The starting design is a nanobody (VHH) modelled against a Bacteroidota toxin of the RelE/ParE family, from a type II toxin-antitoxin system.

Target sequence: MKFEIVELDEFSGVKASIYSVFIDDANTTLFDQFVQENETLYPDELGSILDRLEIIGHFTGAREHYFKLNEGTLGDGVCALYDSPDKKLRLYSIRYGSTCIVLGGGGNKNVRALQEDEKLKQENYLLRYISKKIT

Starting design: QVQLVESGGGLVQAGGSLRLSCAASGSVSSISMRGWYRQAPGKQRELVAAIFNRVGTMYADSVKGRFTISRDNAKNTVYLQMNSLKPGDTAVYYCNLKDFTPDGPLRYWGQGTQVTVSS

The two are predicted to dock like this:
Amino acid sequence: MKFEIVELDEFSGVKASIYSVFIDDANTTLFDQFVQENETLYPDELGSILDRLEIIGHFTGAREHYFKLNEGTLGDGVCALYDSPDKKLRLYSIRYGSTCIVLGGGGNKNVRALQEDEKLKQENYLLRYISKKIT
Amino acid sequence: QVQLVESGGGLVQAGGSLRLSCAASGSVSSISMRGWYRQAPGKQRELVAAIFNRVGTMYADSVKGRFTISRDNAKNTVYLQMNSLKPGDTAVYYCNLKDFTPDGPLRYWGQGTQVTVSS
Repeated sequence: MKFEIVELDEFSGVKASIYSVFIDDANTTLFDQFVQENETLYPDELGSILDRLEIIGHFTGAREHYFKLNEGTLGDGVCALYDSPDKKLRLYSIRYGSTCIVLGGGGNKNVRALQEDEKLKQENYLLRYISKKIT
Repeated sequence: QVQLVESGGGLVQAGGSLRLSCAASGSVSSISMRGWYRQAPGKQRELVAAIFNRVGTMYADSVKGRFTISRDNAKNTVYLQMNSLKPGDTAVYYCNLKDFTPDGPLRYWGQGTQVTVSS
């Protein structure tokens, strides 16, 4: 598997640089695919995550309390952003201090059973693989 | 496609006020963000005020308490009220719209409007 890390100019600012990843020959990043997958069914929830990304880049940096690790993700280098207030979506991320994050994919936490489990596991595993290759 | 047109810039003495306007035309998706950036000579473009999808507004520390961003949905227009202007506020001001479409994010910029604050 090949991947390319690219900066997201729409969110990067003086407080943090924000990246995502092209996988193999994909024409869109993992973040773009996350947006595409969720904007029809979860537009308000997606808007909440997008607001947080703008805040991270330009206003606050990647503060620890924006991210959660206790929603079935592992407690190492990969964490998740959530929408507010309903916490229906997960966007997997890697934090490098408060000044840099790499966005993976994600999905809907509220989809029950197999779909939730498999999609979120795949996106988590993929971003963990990428994290190890960066290090 | 979206077009953004800024107006309201000009020359003003320190302590004065200006109100910038940014009219948007065209079709915008349900998920978008509007903001004002500025670029002073020899500096990088910086975000000074933003309207978010869910959380209201935020401001850079350098303008907080002096600048106010607002929206008039009927006119599809965003405003930046700039009070207590300082010479350090001299810059080209750009409005920005980020439109998050199924085919990916699109960013739109106005042409910019010059704000000059003299002593």

Residues are numbered sequentially along each chain, without an antibody numbering scheme. The binder lies along the target helix carrying L50, D51, E54, I55, H58 and F59. Its CDR2 hydrogen-bonds to D51 and covers I55 and F59, its framework meets H58, and its CDR1 reaches L50. CDR3 extends to the target's E10 and F11 and forms a salt bridge with E54.

All structures and binding effects here are computed predictions, not experimental measurements.

## Candidate 1

Were the binder to carry M33A and M58A, how would it compare with the starting design?

Prediction: It would likely bind less well.

Binder M33 normally rests on the target's L50 and E54, and binder M58 on I55 and F59. Alanine shortens both side chains, plausibly leaving hydrophobic surface uncovered. The candidate cannot be placed reliably, and neither substitution can be singled out.

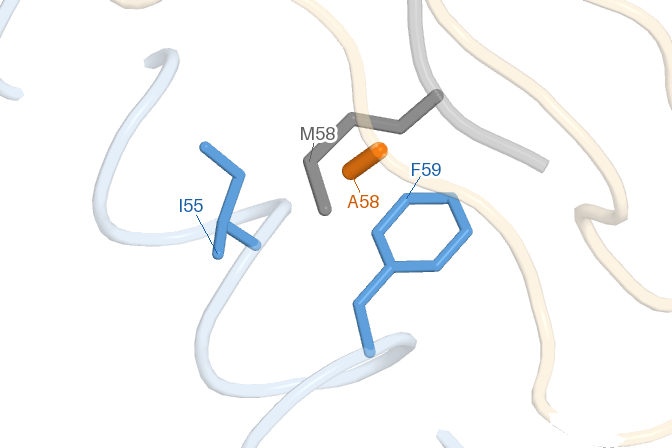
M58A near target I55 and F59, with the old side chain gray, the new one orange and target residues blue. These views use one predicted model apiece and draw its polar contacts as dashes; some don't hold up in repeat predictions, and the text doesn't count them.

## Candidate 2

What do M33S and R54N do to affinity?

Prediction: They lower it sharply.

Serine offers little to replace binder M33's contact with target L50. Asparagine is shorter than binder R54, which reaches the target's S48 and hydrogen-bonds to the backbone of D44. Either loss could matter, but the new contacts are uncertain. The starting design stays in place.

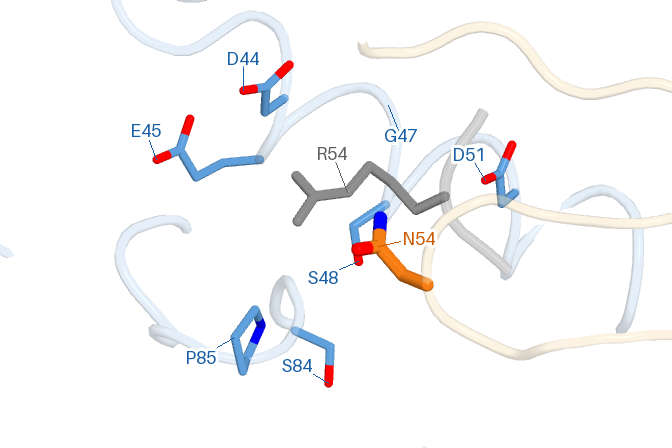
R54N near target D44, S48 and D51.

## Candidate 3

How would you describe the impact of F52T and Y59F on binding?

Prediction: Negative, most likely.

Binder F52 spans the target's D51, E54, I55 and F59, whereas binder Y59 only grazes the target. No dependable pose emerges. Threonine may be too small for that broad patch, though the lost tyrosine hydroxyl could also matter.

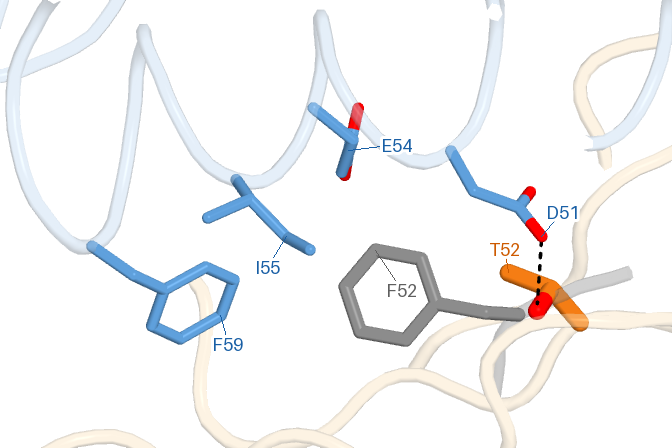
F52T near target D51, E54, I55 and F59.

## Candidate 4

Does F100L weaken binding?

Prediction: No, it strengthens it.

Binder F100 sits against target F11 and L50, while the leucine meets G47 in a shifted pose. Binder V55 gains contact with I55, binder P105 with V35, and binder D61 forms a salt bridge with K15. Binder I31 leaves E39, P43 and L46. The smaller side chain may let the whole binder settle more favorably. F100L is carried forward.

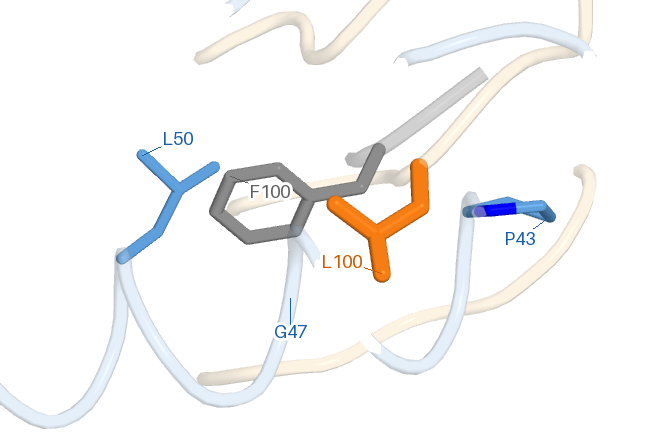
F100L near target P43, G47 and L50, with the two designs superimposed.

## Candidate 5

Are F52T and P102E worth adding to the best design so far?

Prediction: Probably not; binding is expected to fall steeply.

Threonine again replaces the binder's ring over target I55 and F59. Binder P102 just brushes the target's E39 and T40, so glutamate there could bring like charges together. Without a trustworthy pose, both explanations remain tentative.

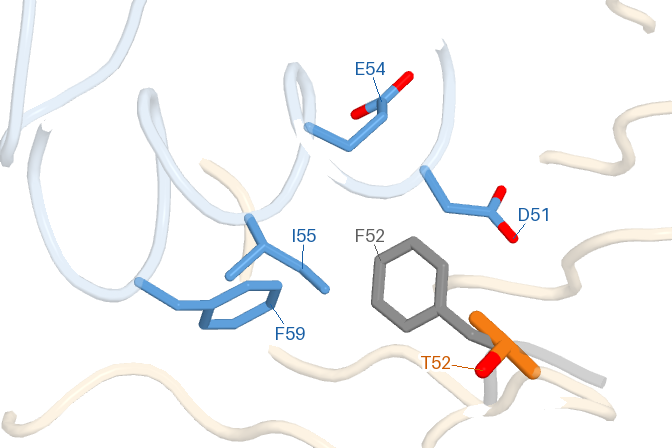
F52T near target D51, E54, I55 and F59, with the two designs superimposed.

## Candidate 6

Could you tell me whether Y59F and P105D improve affinity?

Prediction: No, affinity drops substantially.

Binder Y59 makes only a glancing contact, but binder P105 now lies against the target's V35 and L50. Aspartate would put a charge on these hydrophobic residues, near acidic E10 and E39. That is a plausible cost, although the pose is unresolved and Y59F may contribute.

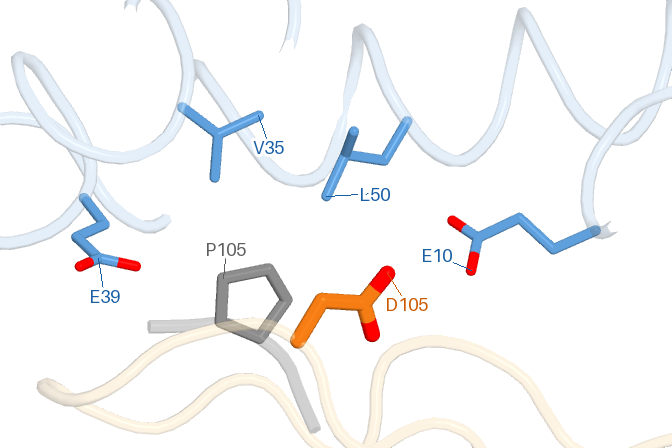
P105D near target E10, V35, E39 and L50.

## Candidate 7

With F52Y and R54L, how would the binder fare against the best design so far?

Prediction: Likely on par with it.

Binder Y52 keeps the phenylalanine's contacts and adds a hydrogen bond to target E54, which binder L47 also meets. Binder L54 touches target R52 but gives up the arginine's contact with S48 and its hydrogen bond and salt bridge to D44. Gains and losses may cancel, or both may be small. Neither substitution is kept.

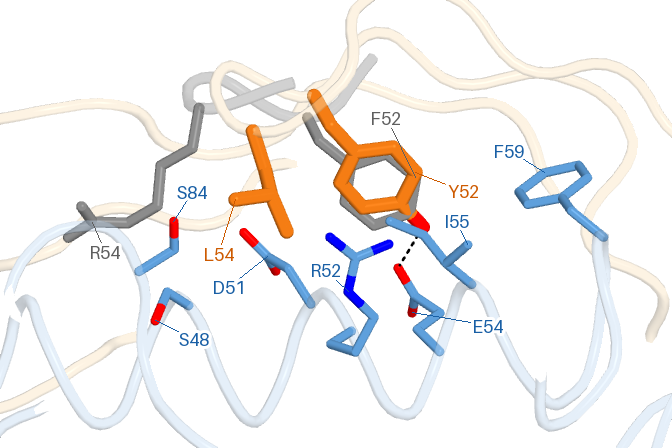
F52Y and R54L near target S48, D51, R52, E54, I55 and F59.

## Candidate 8

What happens to affinity with F52L and M58A?

Prediction: It rises.

Binder L52 retains the target's D51, E54 and I55 but releases F59, while binder A58 retains F59 and releases I55. The pose shifts, bringing binder M33 and L47 against E54 and binder Y37 against H58. The binder's V55, D61 and L100 lose their contacts with I55, K15 and G47, respectively.

Less bulk may allow the helix to sit closer to the framework. Both substitutions are carried forward and share the credit. M58A also appears in candidate 1, so that loss may owe more to M33A or to the different background.

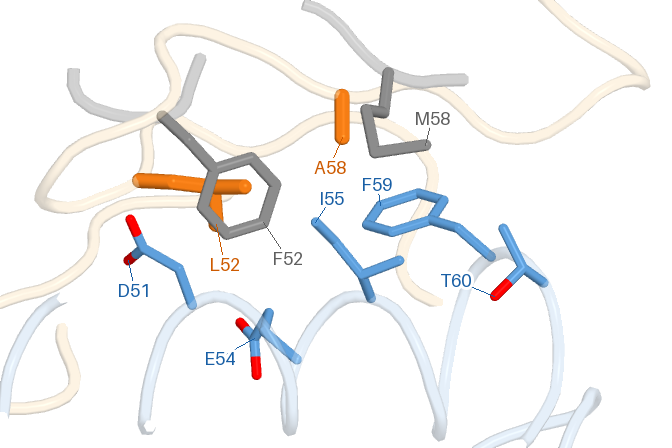
F52L and M58A near target D51, E54, I55 and F59.

## Candidate 9

What impact do A50K and L100V have on binding?

Prediction: Strongly negative, most likely.

Binder A50 lies against target F59, and binder L100 now against target L50. Lysine may crowd the aromatic ring and bury a charge, while valine may fall short of its partner. The model finds no convincing placement to distinguish these possibilities.

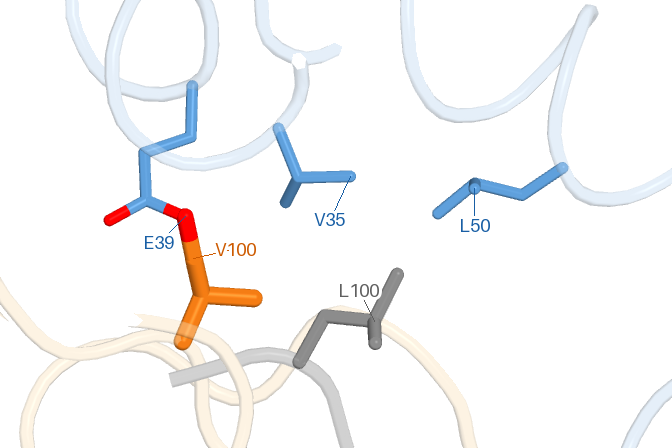
L100V near target V35, E39 and L50.

## Candidate 10

Does M33Y weaken binding?

Prediction: Yes, considerably.

Binder M33 fits among the target's F11, L50 and E54. As the only substitution, tyrosine accounts for the decline, though its own contacts cannot be established. A rigid ring probably fits this space less well than a slender, flexible methionine.

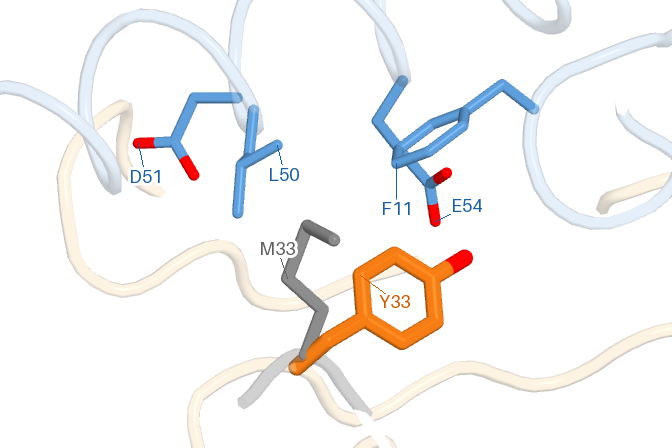
M33Y near target F11, L50, D51 and E54, with the two designs superimposed.

## Candidate 11

Is N53S worth making?

Prediction: Not for binding; no real change is expected.

Like the asparagine, binder S53 hydrogen-bonds to target D51 through both backbone and side chain. It exchanges packing against G47 and D51 for a hydrogen bond to G47's backbone. Binder R54 gains a bond to the backbone of P43 and loses S48. Either small polar residue seems sufficient, and N53 stays.

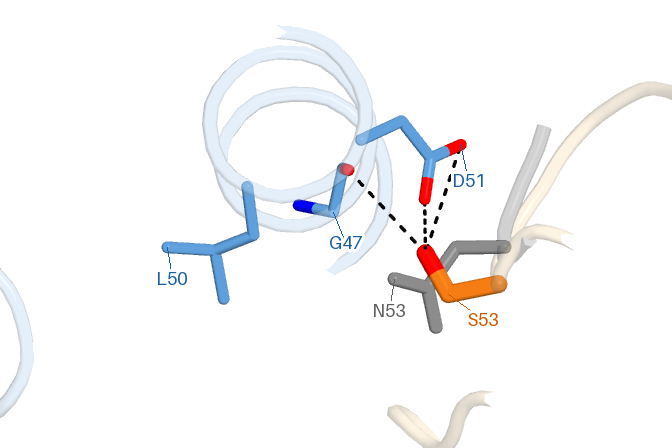
N53S near target G47, L50 and D51.

## Candidate 12

Do I31V and A50N improve affinity?

Prediction: No, affinity falls a long way.

Binder I31 only skims the target's E39, P43, L46 and L50, so trimming it seems the milder change. Asparagine puts a larger, polar group where binder A50 meets target F59. That makes A50N the likelier cause, but the substitutions are not separated and the pose is uncertain.

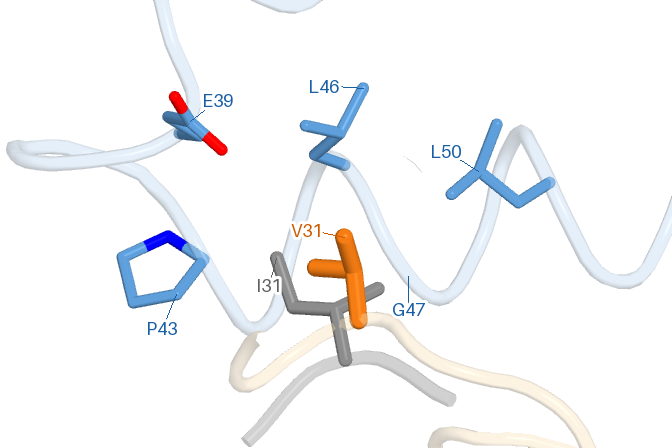
I31V near target E39, P43, L46 and L50.

## Candidate 13

Were the binder to carry D103S and P105V, how would it compare with the best design so far?

Prediction: It would likely bind better.

Binder P105 by now hardly reaches the target's E10 and D32, whereas valine nestles against F11 and L50. Binder D103 has no lasting contact, and serine lightly touches target Q36. Binder L100 gains L46 and binder N53 bonds to G47's backbone, while binder R54 loses its packing and salt bridge with D44.

Added hydrophobic contact and less negative charge near an acidic surface could both help. The pair is carried forward.

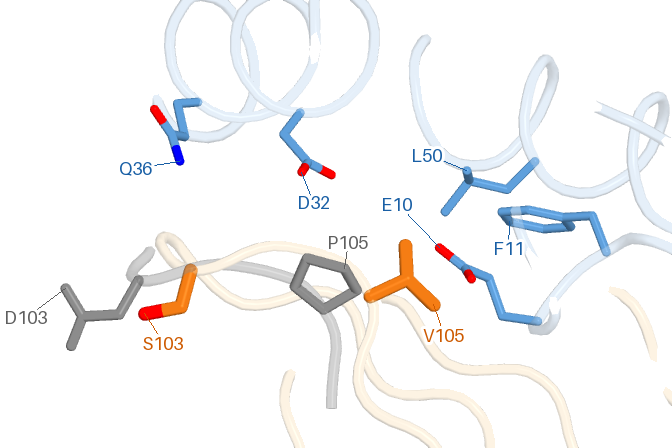
P105V and D103S near target E10, F11, D32, Q36 and L50.

## Candidate 14

What do Y59N and P102R do to affinity?

Prediction: They leave it about the same.

Binder residue 59 grazes target F59 as either tyrosine or asparagine. Binder P102 rests on target E39, but arginine only brushes Q36 and E39, forming no salt bridge. Binder N53 loses its bond to G47. These marginal contacts appear to matter little, and neither substitution is kept.

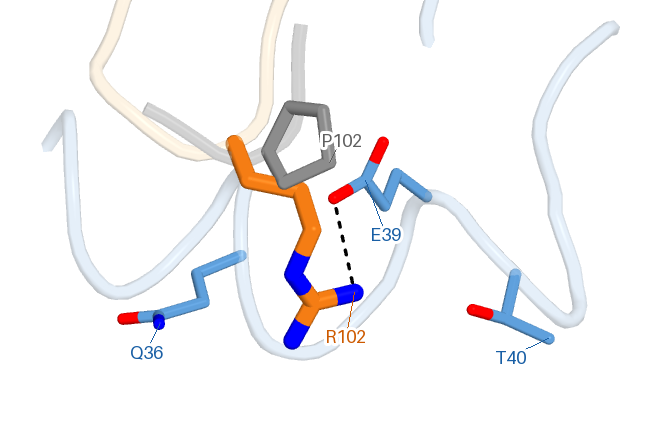
P102R near target Q36, E39 and T40.

## Candidate 15

How do M33W and A50V affect binding?

Prediction: Negatively, most likely.

Binder W33 keeps the target's F11 and L50 and hydrogen-bonds to D51, but loses methionine's contact with E54. Binder V50 still meets F59. Binder A60 gains F59 and binder K98 bonds to E10's backbone, yet binder L52 loses E54 and I55, and binder N53 its bond to G47. The added bulk may push CDR2 away from the helix. Neither substitution is kept.

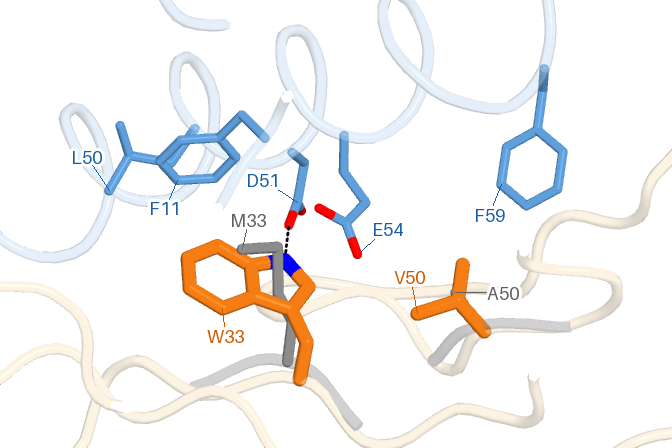
M33W and A50V near target F11, L50, D51, E54 and F59.

## What this target favors

The best design overall is candidate 13, carrying F52L, M58A, F100L, D103S and P105V. It has a confidently modelled interface and is predicted to bind far better than the start.

Final design: QVQLVESGGGLVQAGGSLRLSCAASGSVSSISMRGWYRQAPGKQRELVAAILNRVGTAYADSVKGRFTISRDNAKNTVYLQMNSLKPGDTAVYYCNLKDLTPSGVLRYWGQGTQVTVSS

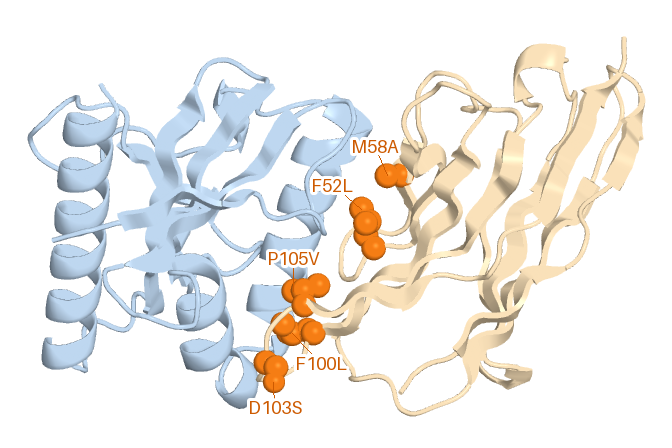
The whole final complex, with the target pale blue, the binder pale orange and side chains that differ from the start as orange spheres.

The predictions favor moderately sized hydrophobic side chains around the target's F11, L46 and L50, supplied by binder M33, L100 and V105. Over target I55 and F59, they favor binder L52 with small alanines at 50 and 58, while framework Y37 and L47 cover H58.

Polar contacts complete the modelled interface. Target D51 takes hydrogen bonds from the backbone of binder residues 53 to 55 and from asparagine or serine at 53, and target E54 pairs with binder K98. The salt bridge to target D44 appears dispensable.

The predictions argue most directly against tyrosine at binder position 33. On evidence from paired substitutions, they also disfavor tryptophan or very small residues there, larger residues at 50, threonine at 52, valine at 100, and acidic residues at 102 or 105.